# Fitting a nanobody to a fibronectin type III domain

How do you grip a surface that offers acidic and small polar side chains, an exposed leucine and a proline-rich tail? Water already serves the polar groups well, so a binder has to repay the cost of displacing it. That is the problem posed by our target, a fibronectin type III domain-containing protein from the Bacteroidota/Chlorobiota group.

Here is the target: MAFLAGCGGAGANGDEDGNGDRDGDEPTAPAAPSGLEGTSLDGAVELTWEAVEEAEEYDVYRDTESGVDASGEPLVEGRSETGYTDDSAENGTTYYYVVTAVGAEGNESDPSGEVEKTPFDEPPSRPE

And here is the starting nanobody: EVQLVESGGGLVQAGGSLRLSCVASGIILGLKNMAWYRQPPGNERDWVATIALFGIRYADSVKGRFTVSRDNAKNTLYLQMNSLEPEDTATYYCWDYNRFIWGQGTLVTVSS

A model of the two together, with the target as the first chain:
Amino acid sequence: MAFLAGCGGAGANGDEDGNGDRDGDEPTAPAAPSGLEGTSLDGAVELTWEAVEEAEEYDVYRDTESGVDASGEPLVEGRSETGYTDDSAENGTTYYYVVTAVGAEGNESDPSGEVEKTPFDEPPSRPE
Amino acid sequence: EVQLVESGGGLVQAGGSLRLSCVASGIILGLKNMAWYRQPPGNERDWVATIALFGIRYADSVKGRFTVSRDNAKNTLYLQMNSLEPEDTATYYCWDYNRFIWGQGTLVTVSS
């Protein structure tokens, strides 16, 4: 049986899992990000989330249907900041977002809670 | 209550420059997501630029000529307008995406 040696130097556990002697545990991914919030802008959605202690980077995922699949291609990857402005969003279209944290070993967390936002091109009420 | 007040408009020759200010008054902890819009005489309001926490966007018609900036110590949003053209003639308004408020506008007239 072919095995991938997934253990790095940090946090490695010894457990038997096929050919490799490791503790049955894979390297620990960071916790899923929390506090994901969005703000609807004209032609954009601004996202913010809370920092995750063990995260090196964050990946942002978007879909037009709820249940965003964080195993697919991210909207943006490798963010070191705890926010992102999605300026590819179309006004009037509803988008769903999740964020994952990525640790130093490249392990990706479970996705955050999902937020739903619809950007718009006209703020309410006009000046006279 | 928070109010936005624009200033810096006026009459300017084509090719000239102006800097507009939008000062937020009242009790405020700084500006976040803000925009400039403009309304040419007799026309609908057009988006000009947005300054968000993580990005700045400009309408294609102003890219390279206009620069938006923010000074949160003064609760002020700026629009630096260079290489002005007659088509830039409009009343310019600031908009706060977080508080859903407009300023009252400042008129810019660009003549040839």

Every structure and binding outcome I describe is computed, not measured. Numbering runs sequentially along each chain and follows no antibody scheme. Each variant is made from, and compared with, the best design so far, which I call the baseline.

## The three binding loops

We begin in CDR3 with Phe100→Val, where the phenylalanine rests against target Pro124. With this mutation, the binder's predicted hold loosens. The variant has no reliable placement on the target, but valine may simply be too short to cover the proline.

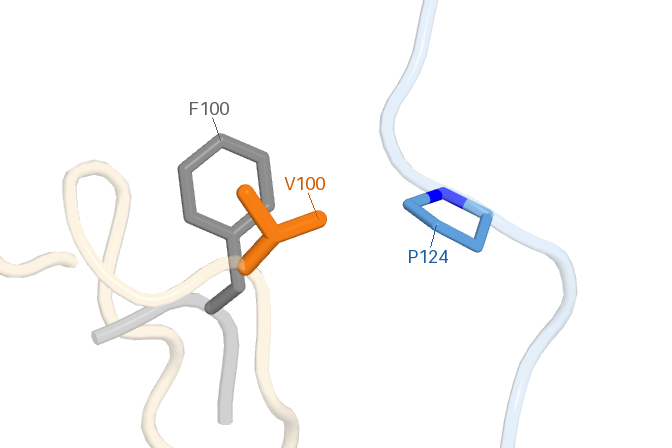
Phe100→Val beside target Pro124, with the old side chain in gray, the new one in orange and the target in blue. Only one of the repeated predictions is pictured each time, with dashes for its possible hydrogen bonds; the description keeps to bonds found in a majority of the models.

Over in CDR2 we have Phe54→Thr. This phenylalanine lies against target Glu46, Glu81 and Gly83, and makes a backbone hydrogen bond to Glu46. The mutation renders the binder less sticky in the prediction. No clear pose emerges; I suspect threonine cannot replace the broad face of the ring.

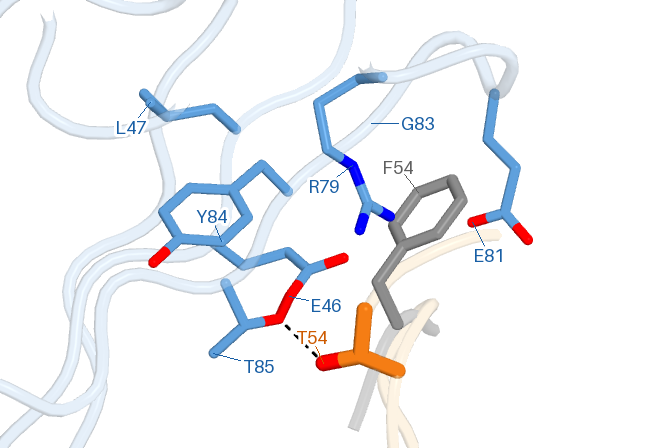
Phe54→Thr, with target residues including Glu46, Glu81 and Gly83.

Phe54→Gly removes that same side chain altogether. I'd call it a predicted loser for binding. The pose is again uncertain, though glycine plausibly costs both packing and loop rigidity.

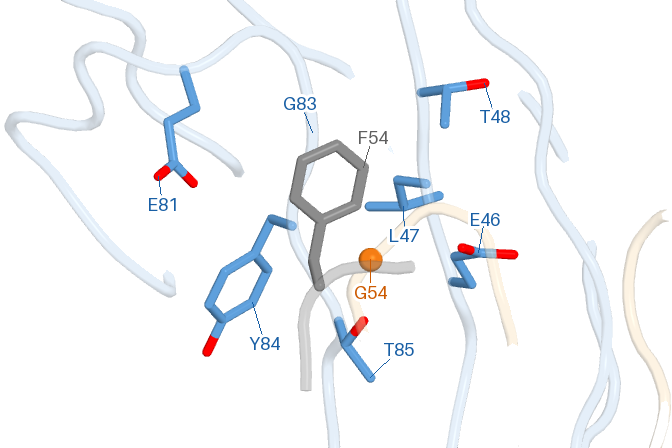
Phe54→Gly, with target residues including Glu46, Gly83 and Tyr84.

In CDR1, Asn33→Lys replaces a small amide that touches target Leu41. The computed verdict is strongly unfavorable. There are no trustworthy contacts to explain why, but adding a positive charge is evidently no guarantee of success on an acidic target.

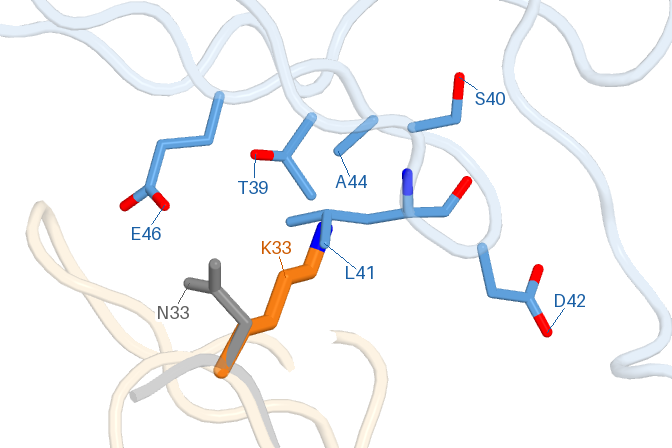
Asn33→Lys laid onto the baseline's pose, near target Thr39, Leu41 and Glu46.

Now take a pair, Phe54→Tyr/Tyr97→Leu. Binder Phe54 covers the patch around target Glu46, while binder Tyr97 touches target Leu41 and Phe120 and hydrogen-bonds to the backbone of Asp42. The pair appears to impair predicted binding severely, and it leaves no dependable pose. Leucine lacks both the ring and the hydroxyl of Tyr97, but I cannot separate that loss from the change at 54.

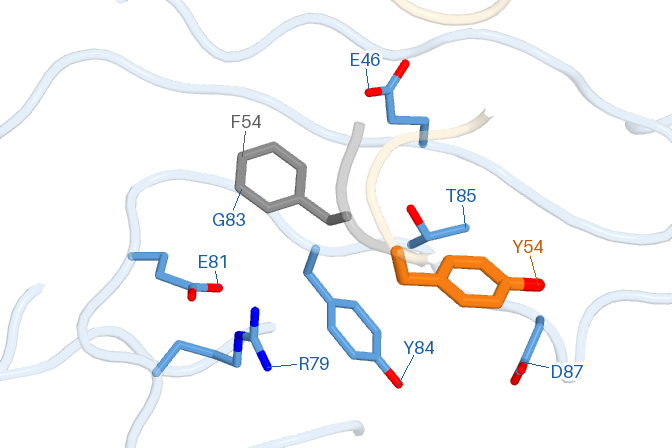
The Phe54→Tyr mutation, with target residues including Glu46, Glu81 and Thr85.

## CDR3 at the tail, CDR2 on the strands

Our baseline is still the starting design. Trp95→Met changes a CDR3 residue that leans on Pro123 and Pro124 in the target's tail. The modelled hold tightens, and we carry Met95 forward. Methionine keeps the Pro124 contact, and binder Phe54 gains a backbone hydrogen bond to target Thr85. Perhaps the slimmer, flexible side chain lets the whole binder settle differently.

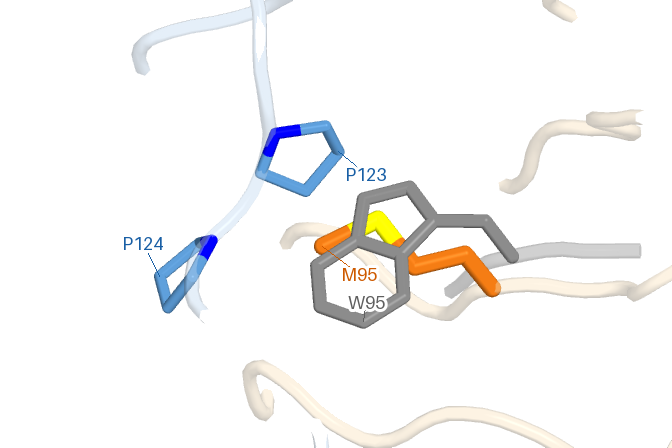
Trp95→Met beside target Pro123 and Pro124.

Next comes Phe54→Tyr/Tyr97→Lys. The binder's Phe54 now has backbone bonds to target Glu46 and Thr85, and its Tyr97 still meets target Leu41, Asp42 and Phe120. These mutations render the binder far less sticky in the prediction, with no convincing pose. Lysine seems a poor substitute for a ring between hydrophobic neighbors, although Tyr54, common to both pairs, could also be responsible.

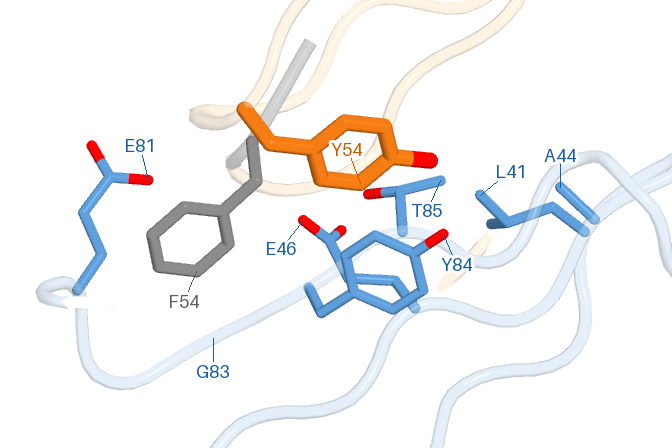
Phe54→Tyr laid onto the baseline's pose, near target Glu46, Gly83 and Thr85.

Gly55→Ala/Phe100→Tyr alters a CDR2 glycine with no lasting target contact and a CDR3 ring that now touches target Phe120 and Pro124. I'd call this pair a predicted winner, and both mutations join the baseline. Alanine reaches target Thr85, tyrosine keeps the old ring's partners, and binder Phe54 loses its backbone bond to Thr85. The new methyl contact is a tempting explanation, but neither mutation is tested alone.

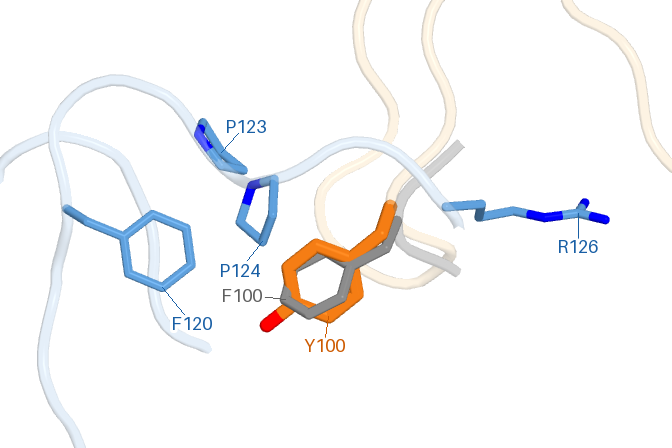
The Phe100→Tyr mutation among target Phe120, Pro123, Pro124 and Arg126.

Met95→Trp restores the original residue, at a point where methionine touches target Pro123. The computed verdict is unfavorable, so Met95 stays. Tryptophan touches the same proline, and the contacts do not explain the difference. Still, the result agrees with our earlier comparison of these two residues.

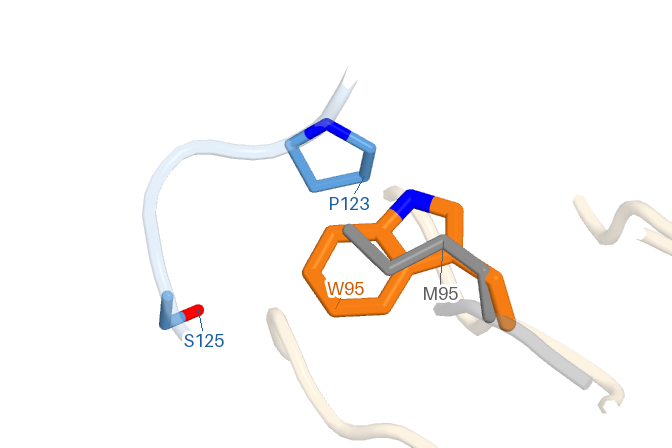
Met95→Trp beside target Pro123 and Ser125.

Back in CDR2, consider Arg57→Leu. The arginine hydrogen-bonds to the backbone of target Asp42 and lies along Gly43 and Ala44. The mutation appears to improve predicted binding, and Leu57 enters the baseline. Leucine sits against target Asp87 instead, while binder Met95 picks up target Phe120. My reading is that arginine's hydrogen bond may not repay the cost of immobilizing and partly dehydrating a long, charged side chain.

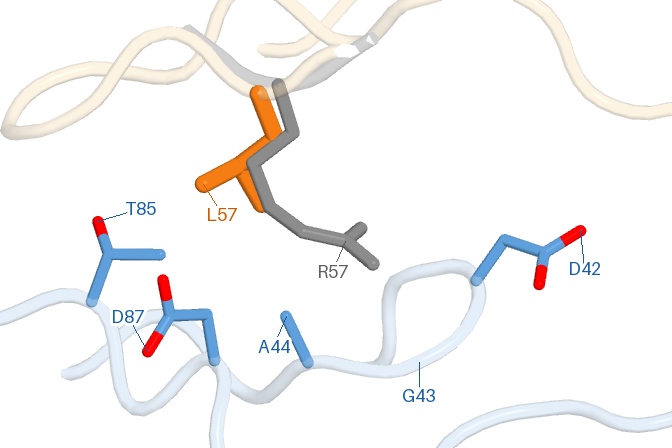
Arg57→Leu, with target Asp42, Gly43, Ala44, Thr85 and Asp87.

## Around target Thr85 and Leu41

Ala55→Tyr puts a phenol where a methyl group touches target Thr85. The predicted hold loosens sharply. Yet tyrosine contacts both Thr85 and Asp87 on the target, hydrogen-bonding to the latter, and binder Asn33 and Asn98 gain contacts with target Thr39. Meanwhile, binder Phe54 loses target Tyr84, and binder Leu57 loses Asp87. The bulky ring probably makes its contacts at its neighbors' expense.

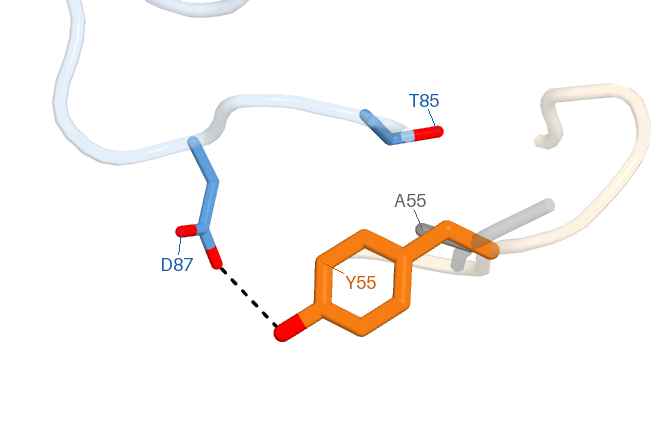
Ala55→Tyr beside target Thr85 and Asp87.

Tyr97→His changes the CDR3 ring lying against target Leu41, Asp42 and Phe120. In the model, this renders the binder far less sticky. Histidine retains Leu41 and Phe120 but loses Asp42, and binder Arg45 comes close to target Arg126, another positive charge. Both a poorer fit and that repulsion may contribute.

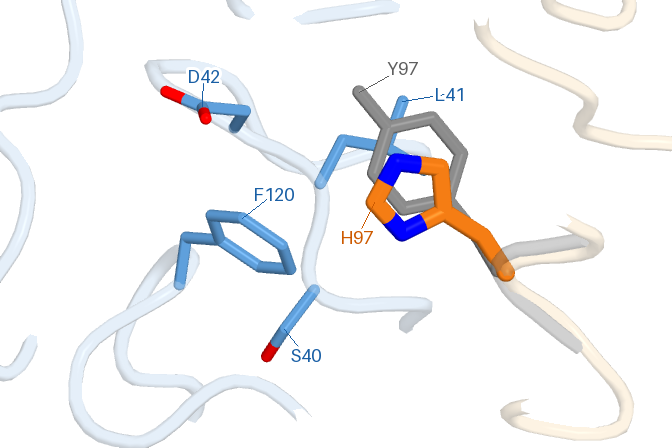
Tyr97→His among target Ser40, Leu41, Asp42 and Phe120.

Ala55→Gln swaps the methyl on target Thr85 for a longer, polar side chain. I'd call it a loser for predicted binding. Glutamine keeps the contact and adds a hydrogen bond to the Thr85 backbone, but binder Tyr100 loses target Phe120. As with tyrosine here, a local gain seems to disturb the fit elsewhere.

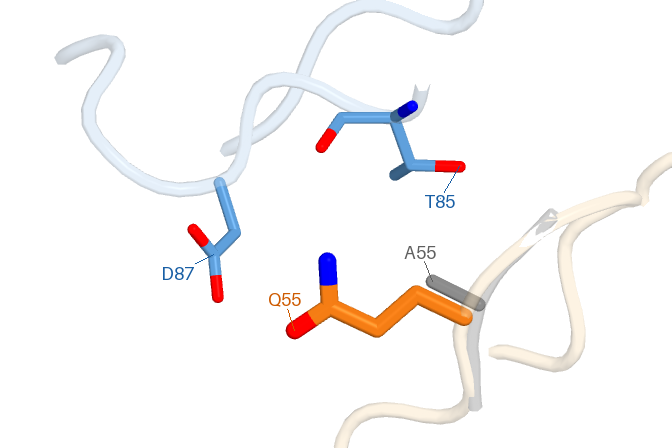
Ala55→Gln beside target Thr85 and Asp87.

## Around target Glu46 and Phe120

Asn33→His/Met95→Trp/Tyr100→Phe makes three changes at once. Beforehand, the asparagine touches target Leu41, and the other two residues touch target Phe120. The computed verdict is favorable, and all three are carried forward.

Histidine spans target Thr39, Leu41 and Glu46, with a hydrogen bond to Glu46. Tryptophan covers target Phe120 and Pro124, while binder Phe100 has no persistent contact. Binder Phe54 also trades target Tyr84 for Thr82. Since Met95→Trp alone was unfavorable earlier, His33 is a plausible source of the gain, but this variant cannot assign the credit.

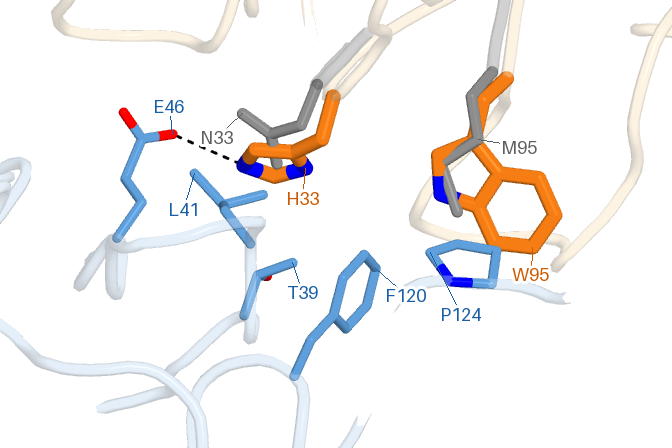
Asn33→His and Met95→Trp, with target Thr39, Leu41, Glu46, Phe120 and Pro124.

Phe54→Ser replaces a ring that now spreads over target Glu46, Glu81, Thr82 and Gly83. It appears to impair predicted binding greatly. Serine keeps the backbone bond and adds hydrogen bonds to target Glu46 and Thr85, but the packing disappears and binder Arg45 approaches target Arg126. Exposed hydrogen bonds, which compete with water, probably cannot make up for the ring.

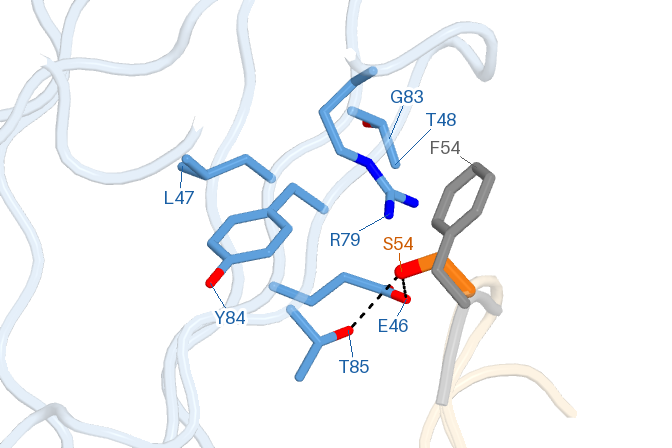
Phe54→Ser, with target residues including Glu46, Gly83 and Thr85.

Phe54→Gln offers that same patch a flexible amide in place of the ring. The modelled hold loosens. Glutamine preserves the backbone bond to target Glu46 but rests only against Gly83, which again suggests that broad coverage matters here.

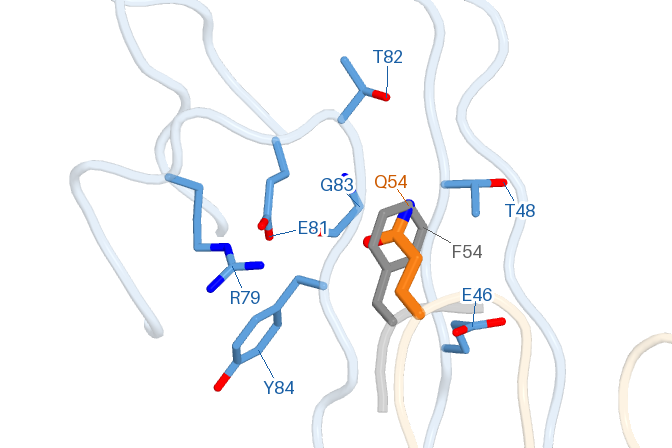
Phe54→Gln, with target residues including Glu46, Glu81, Thr82 and Gly83.

## The whole interface

The best design is the baseline established by the triple mutation, and its predicted binding is far better than the start's. Positions 95 and 100 have returned to their original residues, so the net change is Asn33→His/Gly55→Ala/Arg57→Leu.

Here is its sequence: EVQLVESGGGLVQAGGSLRLSCVASGIILGLKHMAWYRQPPGNERDWVATIALFAILYADSVKGRFTVSRDNAKNTLYLQMNSLEPEDTATYYCWDYNRFIWGQGTLVTVSS

Its interface is confidently predicted and extends into the nanobody's framework. Binder Tyr37 and Trp47 meet target Asp42, while binder Gln39, Arg45, Tyr93 and Trp102 line the target's tail from Pro124 to Pro127.

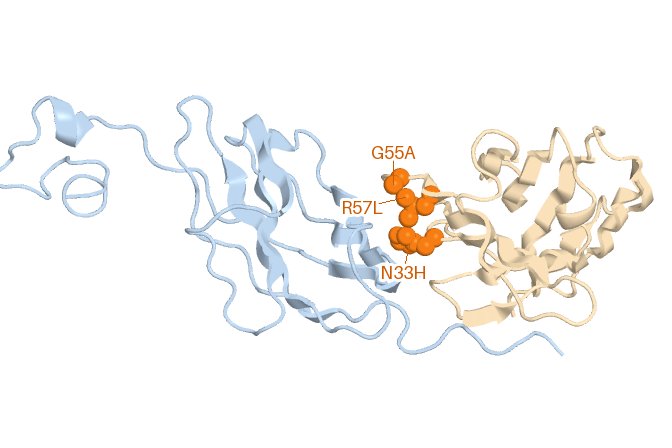
The final complex, with the target in pale blue, the binder in pale orange and the side chains that differ from the start as orange spheres.

So what does this target want? The predictions favor two aromatic anchors on the binder: Phe54 over target Glu46 and Glu81 through Gly83, and Tyr97 against target Leu41, Asp42 and Phe120. In CDR2 they also favor a small alanine at 55, and leucine over arginine at 57. Histidine at 33 fits beside target Leu41 and Glu46, although its support comes only from a combination. Facing the tail, they favor a ring at 100 and a hydrophobic residue at 95, where methionine wins the direct comparisons even though the best design carries tryptophan.

They argue against lysine at 33, small or polar residues at 54, bulk at 55, histidine at 97 and valine at 100. Above all, they disfavor gaining a hydrogen bond at the cost of existing packing.